User: The target is an antitoxin protein with an Xre/MbcA/ParS-like toxin-binding domain, and the sequence may cover just one domain. Where does my nanobody sit on it?

Target: MSMQDMYLSAFKQEHWDTFVELFDEWYATLPTEWKEEARLRGIPEDIGRVLLCEMKDSALKWIEKKVPALGDQSPASYLETEEGTNALRAAILRMPR

Starting nanobody: EVQLVESGGRLVRTGGSLRLSCAASGFTVSTAGMGWFRQAPGKEREVVAAIFWGSGITWHADFVKGRFTISRDNAKNTVYLQMNSLKPEDTAVYYCAAIARVDYDTDDFKKYWGQGTQVTVSS

Predicted complex (target, then binder):
């Protein structure tokens, strides 16, 4: 079972949706330039909302980096498939804060 | 069980300084996303500043950048907003807010609000 498969098996849409909504007020005040860059890079809007709020523009660099919690794969590699995208959502929820 | 208690709001003159405090109980501020919001009469509530999680990455709205600073004291489980160079436009009720994990097993998070503290800046 890959790291992506493990995260995918833990993914629950309702927990993700509830989590994303918590950032609505903060996201509304972020620079338009950050939101546009995330969109141009193909980052799904809901994922972009969480990452930009938590990491500012560093999210745009993080998406390309190999991440130990993702099995030393990049978030961008997870985004190549729909299943990988949901695995990334689950990983974001589960990462230590 | 979770409580956020703001304090420090008062009347000050333009150009003055204030420090607001938000004492948290029922969760640990260093594992939460903490923030300050404000609402002026007749206006929608707006975010002022935030400090996120254990890393302590901070964010400040453009309209307060360089004047207000969010910080926290993990030993006191308290978040602060240092407000300098105050203007009449800063008059508002200031609210502390938190995003905190409420169920580790299900990865549930919830947002909590304090009752607010009034800041009034006179000319």
């Amino acid at each position: 079972m890959s790291m992506q498969d493990m995260y995918l098996s833990a993914f629950k849409q309702e927990h993700w949706d509830t989590f994303v909504e918590l950032f609505d007020e903060w996201y509304a005040t972020l620079p338009t330039e950050w939101k546009e860059e995330a969109r141009l890079r193909g980052i799904p809007e809901d994922i972009g909302r969480v990452l930009l709020c938590e990491m500012k523009d560093s999210a745009l660099k993080w998406i390309e980096k190999k991440v130990p919690a993702l099995g030393d794969q990049s978030p961008a590699s997870y985004l190549e498939t729909e299943e990988g995208t949901n695995a990334l959502r689950a990983a974001i929820l589960r990462m230590p804060r | 069980e979770v409580q956020l208690v703001e304090s420090g709001g008062r009347l000050v003159r333009t150009g003055g300084s204030l420090r607001l405090s938000c004492a948290a109980s029922g969760f640990t501020v260093s594992t939460a996303g903490m923030g300050w919001f404000r609402q002026a009469p007749g206006k929608e509530r707006e975010v002022v500043a935030a400090i996120f999680w254990g890393s302590g990455i901070t964010w400040h709205a453009d309209f307060v950048k360089g004047r207000f600073t969010i910080s926290r004291d993990n030993a006191k489980n308290t978040v602060y907003l240092q407000m300098n160079s105050l203007k009449p436009e800063d008059t508002a009720v200031y609210y502390c807010a938190a995003i905190a994990r409420v169920d580790y097993d299900t990865d549930d998070f919830k947002k909590y609000w304090g009752q607010g503290t009034q800041v009034t800046v006179s000319s």

Reply: The site is mostly helical. The target's helices supply H15, F19, L22, F23, E25, W26, T29, C53, E54, M55, L93 and R94, and its loops add L30, K56, M95 and R97. The nanobody meets this mix of hydrophobic and charged groups with CDR2, CDR3 and part of its framework. Numbering is sequential along each chain, without an antibody scheme.

Every structure and outcome here is a computed prediction, plausible but untested by experiment. Each mutant is compared with the incumbent, the best design so far.

User: What does W59→N/F109→L do to the nanobody?

Reply: The modelled interaction gets weaker. In the starting design, W59 in CDR2 rests against the target's T29, L30 and K56, and F109 in CDR3 against its F19, L93 and R97. Both swaps remove aromatic surface, but the mutant has no reliable placement on the target, and neither swap can be blamed alone.

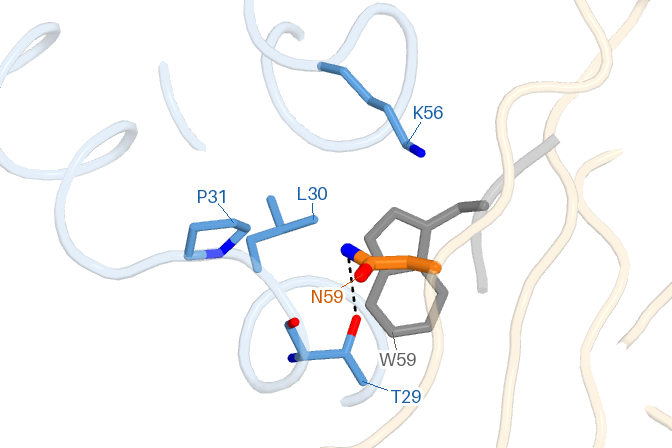
The W59→N swap near target T29, L30, P31 and K56, with the old side chain gray, the new one orange and target residues blue. These views use one predicted model apiece and draw its polar contacts as dashes; the description keeps to bonds found in a majority of the models.

User: What about I99→V?

Reply: It underperforms in silico. I99 in CDR3 contacts the target's hydrophobic L22 and F23. Valine is one carbon smaller and may fill that space less well, though the mutant's position is too uncertain to tell.

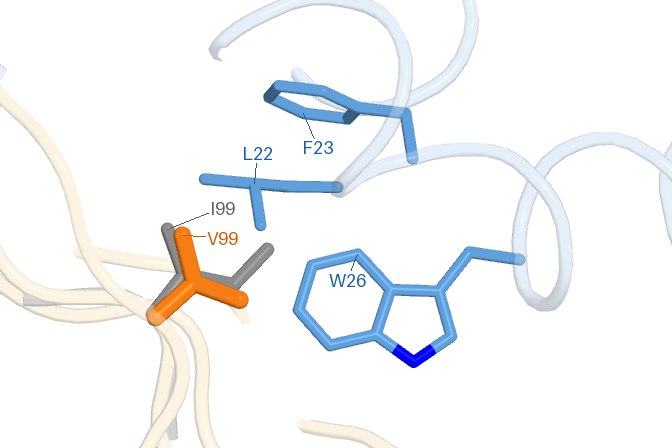
The I99→V swap beside target L22, F23 and W26.

User: And I99→L?

Reply: This also weakens the modelled interaction, and no dependable pose emerges. Leucine matches isoleucine in size but branches differently, which suggests that shape matters against the target's L22 and F23.

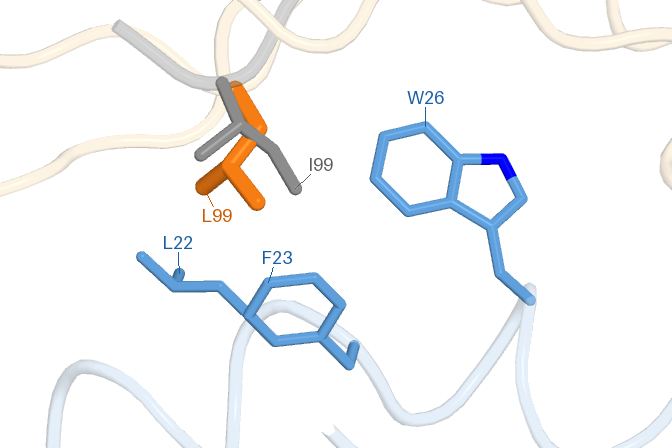
The I99→L swap beside target L22, F23 and W26.

User: How does F109→V fare?

Reply: It underperforms the incumbent in silico. Valine probably cannot span the target's F19, L93 and R97 as the ring does, but its contacts cannot be assigned with confidence.

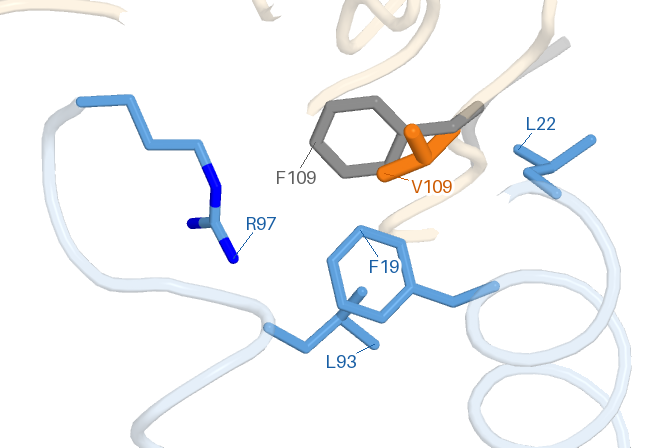
The F109→V swap among target F19, L22, L93 and R97.

User: What happens with A50→W?

Reply: The modelled interaction weakens, so the starting design remains the incumbent. A50 in CDR2 lies against the target's W26. An indole may be too bulky where a methyl already reaches, although there is no trustworthy pose to confirm crowding.

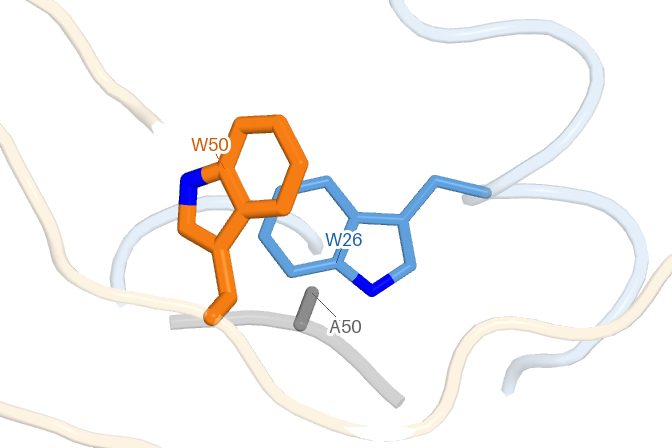
The A50→W swap next to target W26.

User: And G33→A/F52→M?

Reply: This mutant outperforms in silico and becomes the incumbent. G33 in CDR1 has no consistent contact, whereas alanine grazes the target's W26. In CDR2, F52 lies against target W26 and C53, and methionine against W26 and E54. The binder's D107 also gains contact with target L93. An added methyl and a flexible chain may fit better around W26, but the credit belongs to the pair.

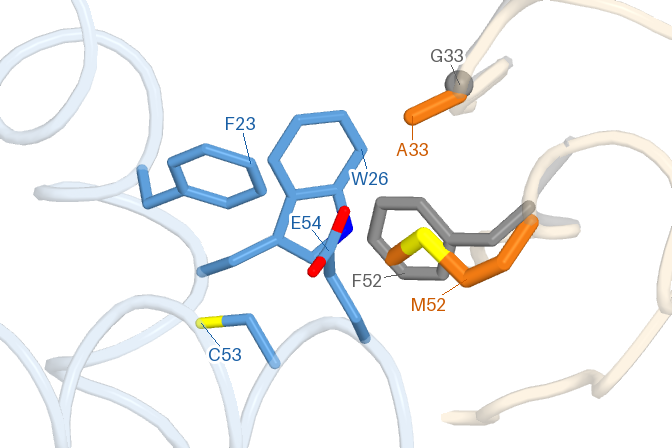
The G33→A/F52→M swaps with target F23, W26, C53 and E54.

User: What does D108→R do?

Reply: The modelled interaction gets stronger, and the swap is carried forward. In the incumbent, D108 in CDR3 only brushes the target's H15, while arginine settles against it. The longer side chain probably covers the histidine ring better, though the charge reversal may also contribute.

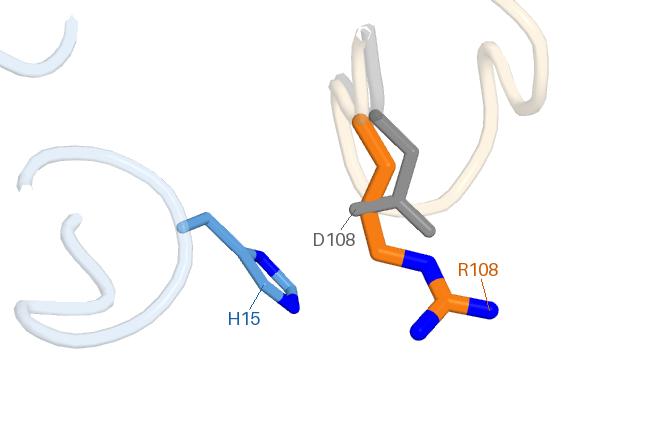
The D108→R swap beside target H15.

User: How about T106→A?

Reply: It performs about the same in silico, so the incumbent stays. T106 in CDR3 touches the target's H15 and hydrogen-bonds to it through the backbone. Alanine holds no lasting contact, which suggests those interactions are dispensable here.

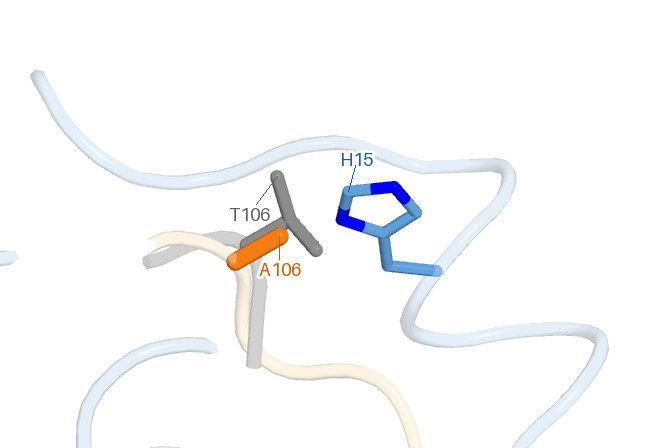
The T106→A swap beside target H15.

User: What comes of W53→K?

Reply: The modelled interaction gets far weaker. W53 in CDR2 contacts the target's F19, F23, E54 and R97 and hydrogen-bonds to E54. Lysine gives all that up and puts a positive charge near R97. The binder's R101 and T106 also lose hydrogen bonds, although its S55 gains a backbone bond to target R97. Lost packing and charge repulsion are the likely causes.

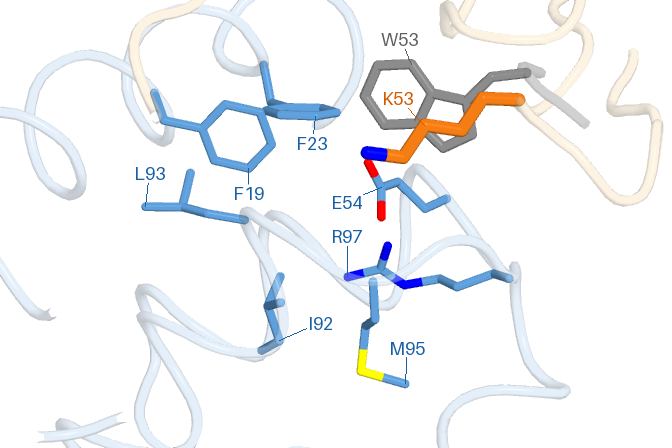
The W53→K swap among target residues including F19, F23, E54 and R97.

User: And T31→I/W53→Y?

Reply: The modelled interaction is essentially unchanged, and neither swap is kept. Either residue at position 31 in CDR1 only skims the target's R97. Tyrosine retains the hydrogen bond to target E54 and the packing with E54 and R97, but loses F19 and F23, while the binder's F109 gains contact with R97. An aromatic hydrogen-bond donor seems adequate at 53, at least in this pairing.

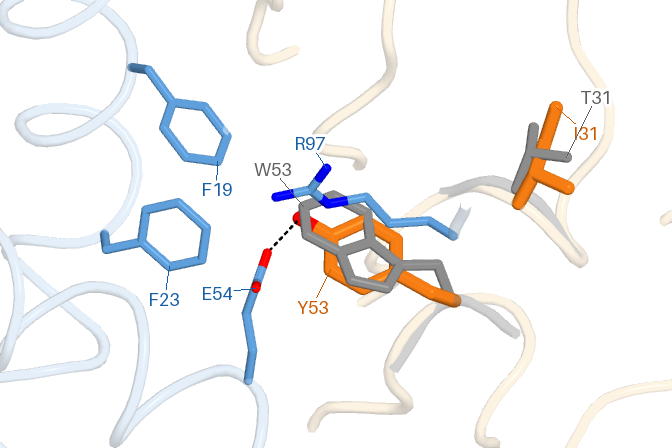
The T31→I/W53→Y swaps with target F19, F23, E54 and R97.

User: What about T58→Y?

Reply: It outperforms in silico and becomes the new incumbent. Both residues at this CDR2 position hydrogen-bond to the target's K56 through their backbone. Elsewhere, binder A50 loses contact with target W26, and binder W53 with target F19. These contacts do not explain the gain.

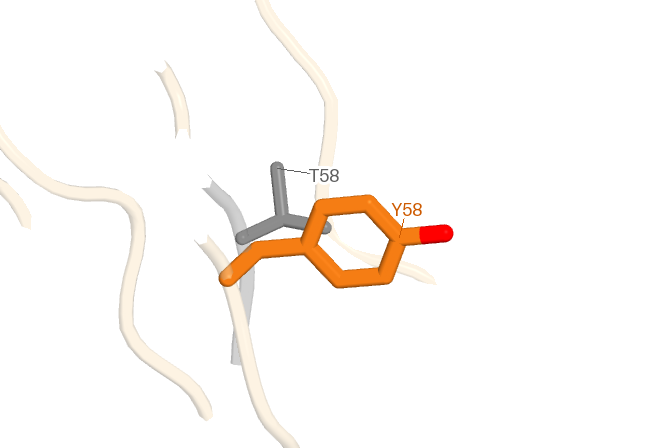
The T58→Y swap, with no target residue close enough to draw.

User: What does F109→V do on this incumbent?

Reply: It underperforms by a wide margin in silico. Phenylalanine bridges the target's F19 and L93, whereas valine touches F19 and L22 and lets go of L93. Binder W59 and K111 also lose packing with target L30 and L22, respectively, though binder A50 regains target W26. The ring's reach appears to help seat the wider interface.

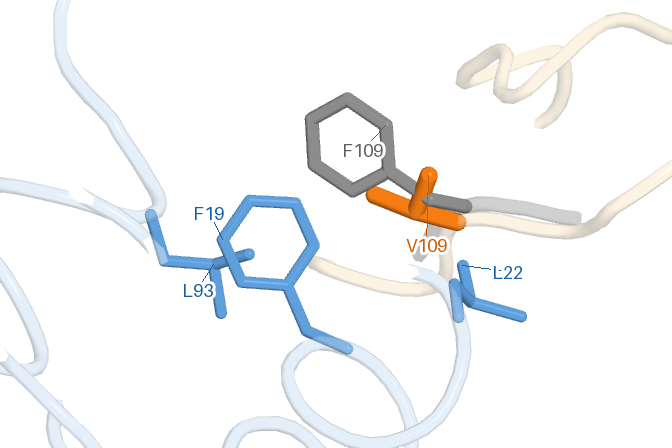
The F109→V swap with target F19, L22 and L93.

User: How does W59→S fare?

Reply: The modelled interaction gets weaker. The binder's W59 now spreads across target W26, L30, C53 and K56, and serine keeps only K56. A new contact between binder W113 and target E25 apparently cannot replace that hydrophobic coverage.

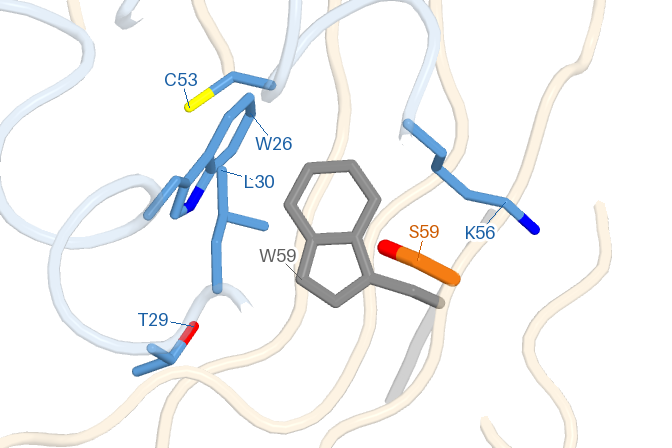
The W59→S swap with target W26, T29, L30, C53 and K56.

User: And T106→N?

Reply: It comes out about level in silico, so threonine stays. Asparagine preserves both the packing and the backbone hydrogen bond with the target's H15. Together with the alanine result, this points to a tolerant position.

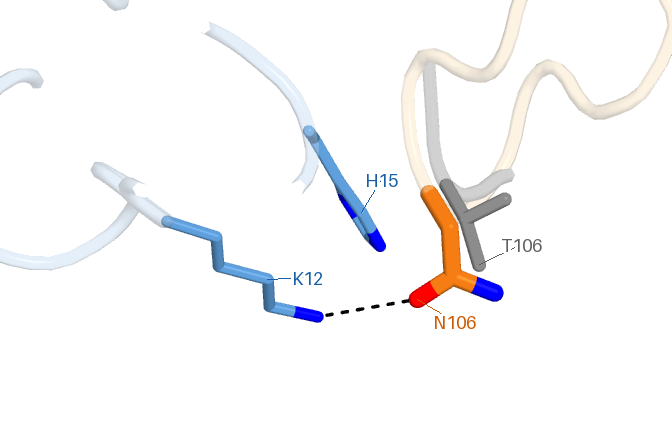
The T106→N swap near target K12 and H15.

User: What happens with W59→Y?

Reply: The mutant underperforms in silico. Tyrosine keeps the target's L30 and K56 but misses W26 and C53. Being aromatic seems insufficient here, and covering the patch probably takes tryptophan's larger double ring.

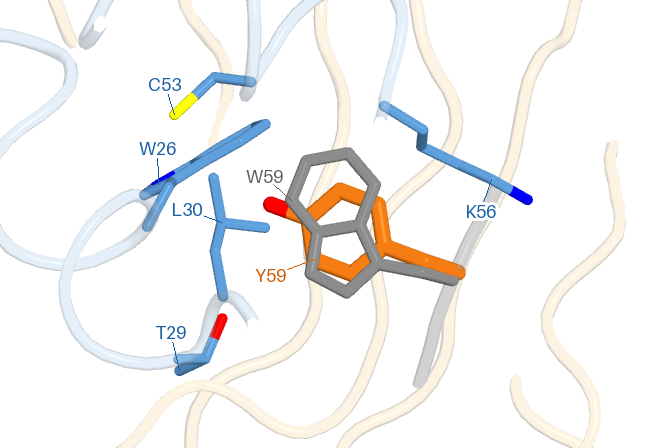
The W59→Y swap with target W26, T29, L30, C53 and K56.

User: What about I99→F?

Reply: The modelled interaction becomes much weaker. Isoleucine nestles among the target's L22, F23 and W26, and phenylalanine loses F23. Binder W53 loses F23 too, and binder K111 no longer hydrogen-bonds to the backbone of target L22. Since valine and leucine also fall short, this spot seems to favor isoleucine's particular size and branching.

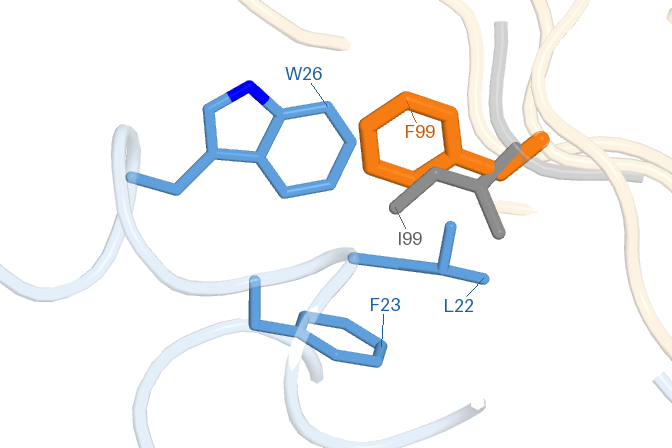
The I99→F swap beside target L22, F23 and W26.

User: And G54→D/Y58→E?

Reply: In silico, the pair underperforms. Both CDR2 positions keep their backbone hydrogen bonds, 54 to the target's R97 and 58 to its K56, but neither acid gains a salt bridge with those basic residues. Binder M52 loses target C53, while binder A50 regains target W26. The contacts give no clear cause, and the two swaps cannot be separated.

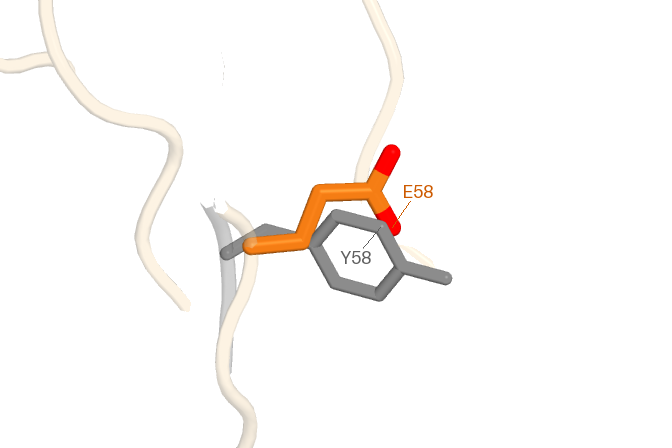
The Y58→E swap, with no target residue near enough to show.

User: What does A33→W/I57→Y do?

Reply: It makes the modelled interaction far weaker. Position 33 still touches the target's W26, while tyrosine at 57 in CDR2 keeps target K56 but drops M55. Binder V47, M52 and W53 lose target E25, W26 and F23, respectively, though binder A50 regains W26. Added bulk may displace the neighbours, and either swap could be responsible.

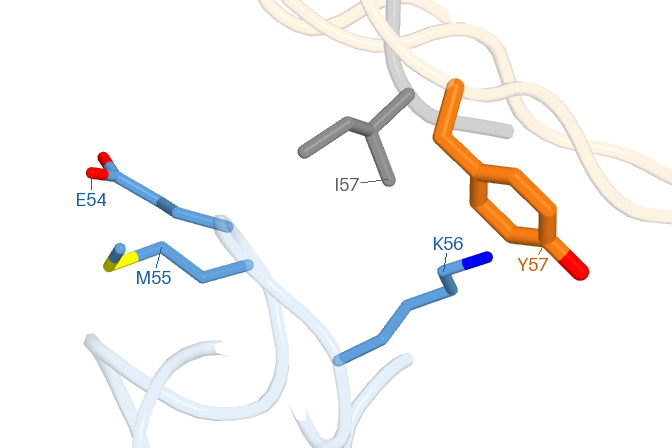
The I57→Y swap beside target E54, M55 and K56.

User: How about A33→Y?

Reply: It underperforms heavily in silico. Alanine touches only the target's W26, and tyrosine reaches F23 and E54 as well. However, binder W53 loses F23, and target E25 loses both its salt bridge with framework R45 and its contact with framework V47. The large ring seems to win its contacts at the expense of other binder residues.

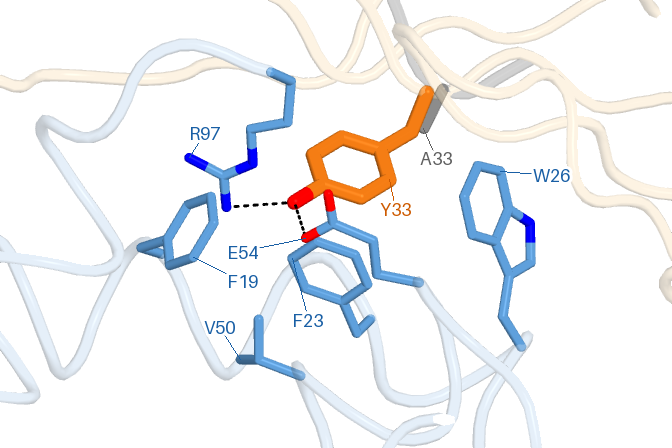
The A33→Y swap among target residues including F23, W26 and E54.

User: Which design is best overall?

Reply: The incumbent carrying G33→A/F52→M/T58→Y/D108→R. It far outperforms the starting nanobody in silico, and its interface is predicted with confidence.

Final nanobody: EVQLVESGGRLVRTGGSLRLSCAASGFTVSTAAMGWFRQAPGKEREVVAAIMWGSGIYWHADFVKGRFTISRDNAKNTVYLQMNSLKPEDTAVYYCAAIARVDYDTDRFKKYWGQGTQVTVSS

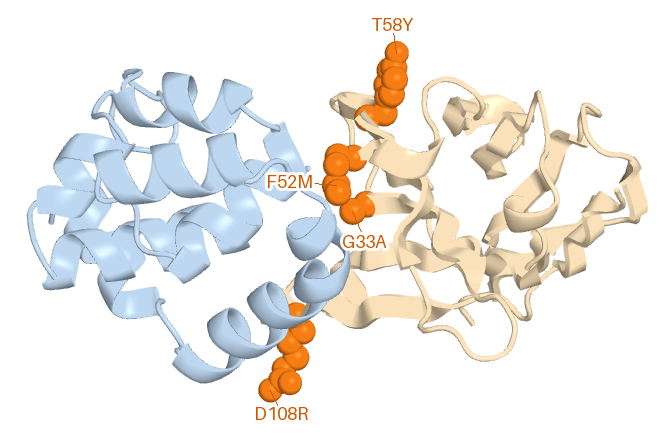
The whole final complex, with the target pale blue, the binder pale orange and side chains that differ from the start as orange spheres.

User: What does this target want from a binder?

Reply: The predictions favor closely fitted hydrophobic side chains over the target's F19, L22, F23, W26, L30 and L93. On the binder, that means isoleucine at 99, phenylalanine at 109 and tryptophan at 59. Position 53 appears to need an aromatic residue that can hydrogen-bond to target E54. Alanine at 33 and methionine at 52 are favored as a pair around target W26, as is arginine at 108 against target H15. Tyrosine at 58 helps for no evident reason.

Polar contacts surround this core in the model. Binder R45 and K111 form salt bridges with target E25, and binder D107 with target R94, while the backbone at binder positions 54 and 58 bonds to target R97 and K56. Binder position 106 tolerates alanine and asparagine.

The predictions argue against shrinking binder residues 59 or 109, reshaping 99, placing lysine at 53, or putting large rings at 33 or 50. Acids at 54 and 58 together are also disfavored. A side chain that touches more of the target can still weaken the modelled interaction, so judge each swap by what its neighbours keep as well.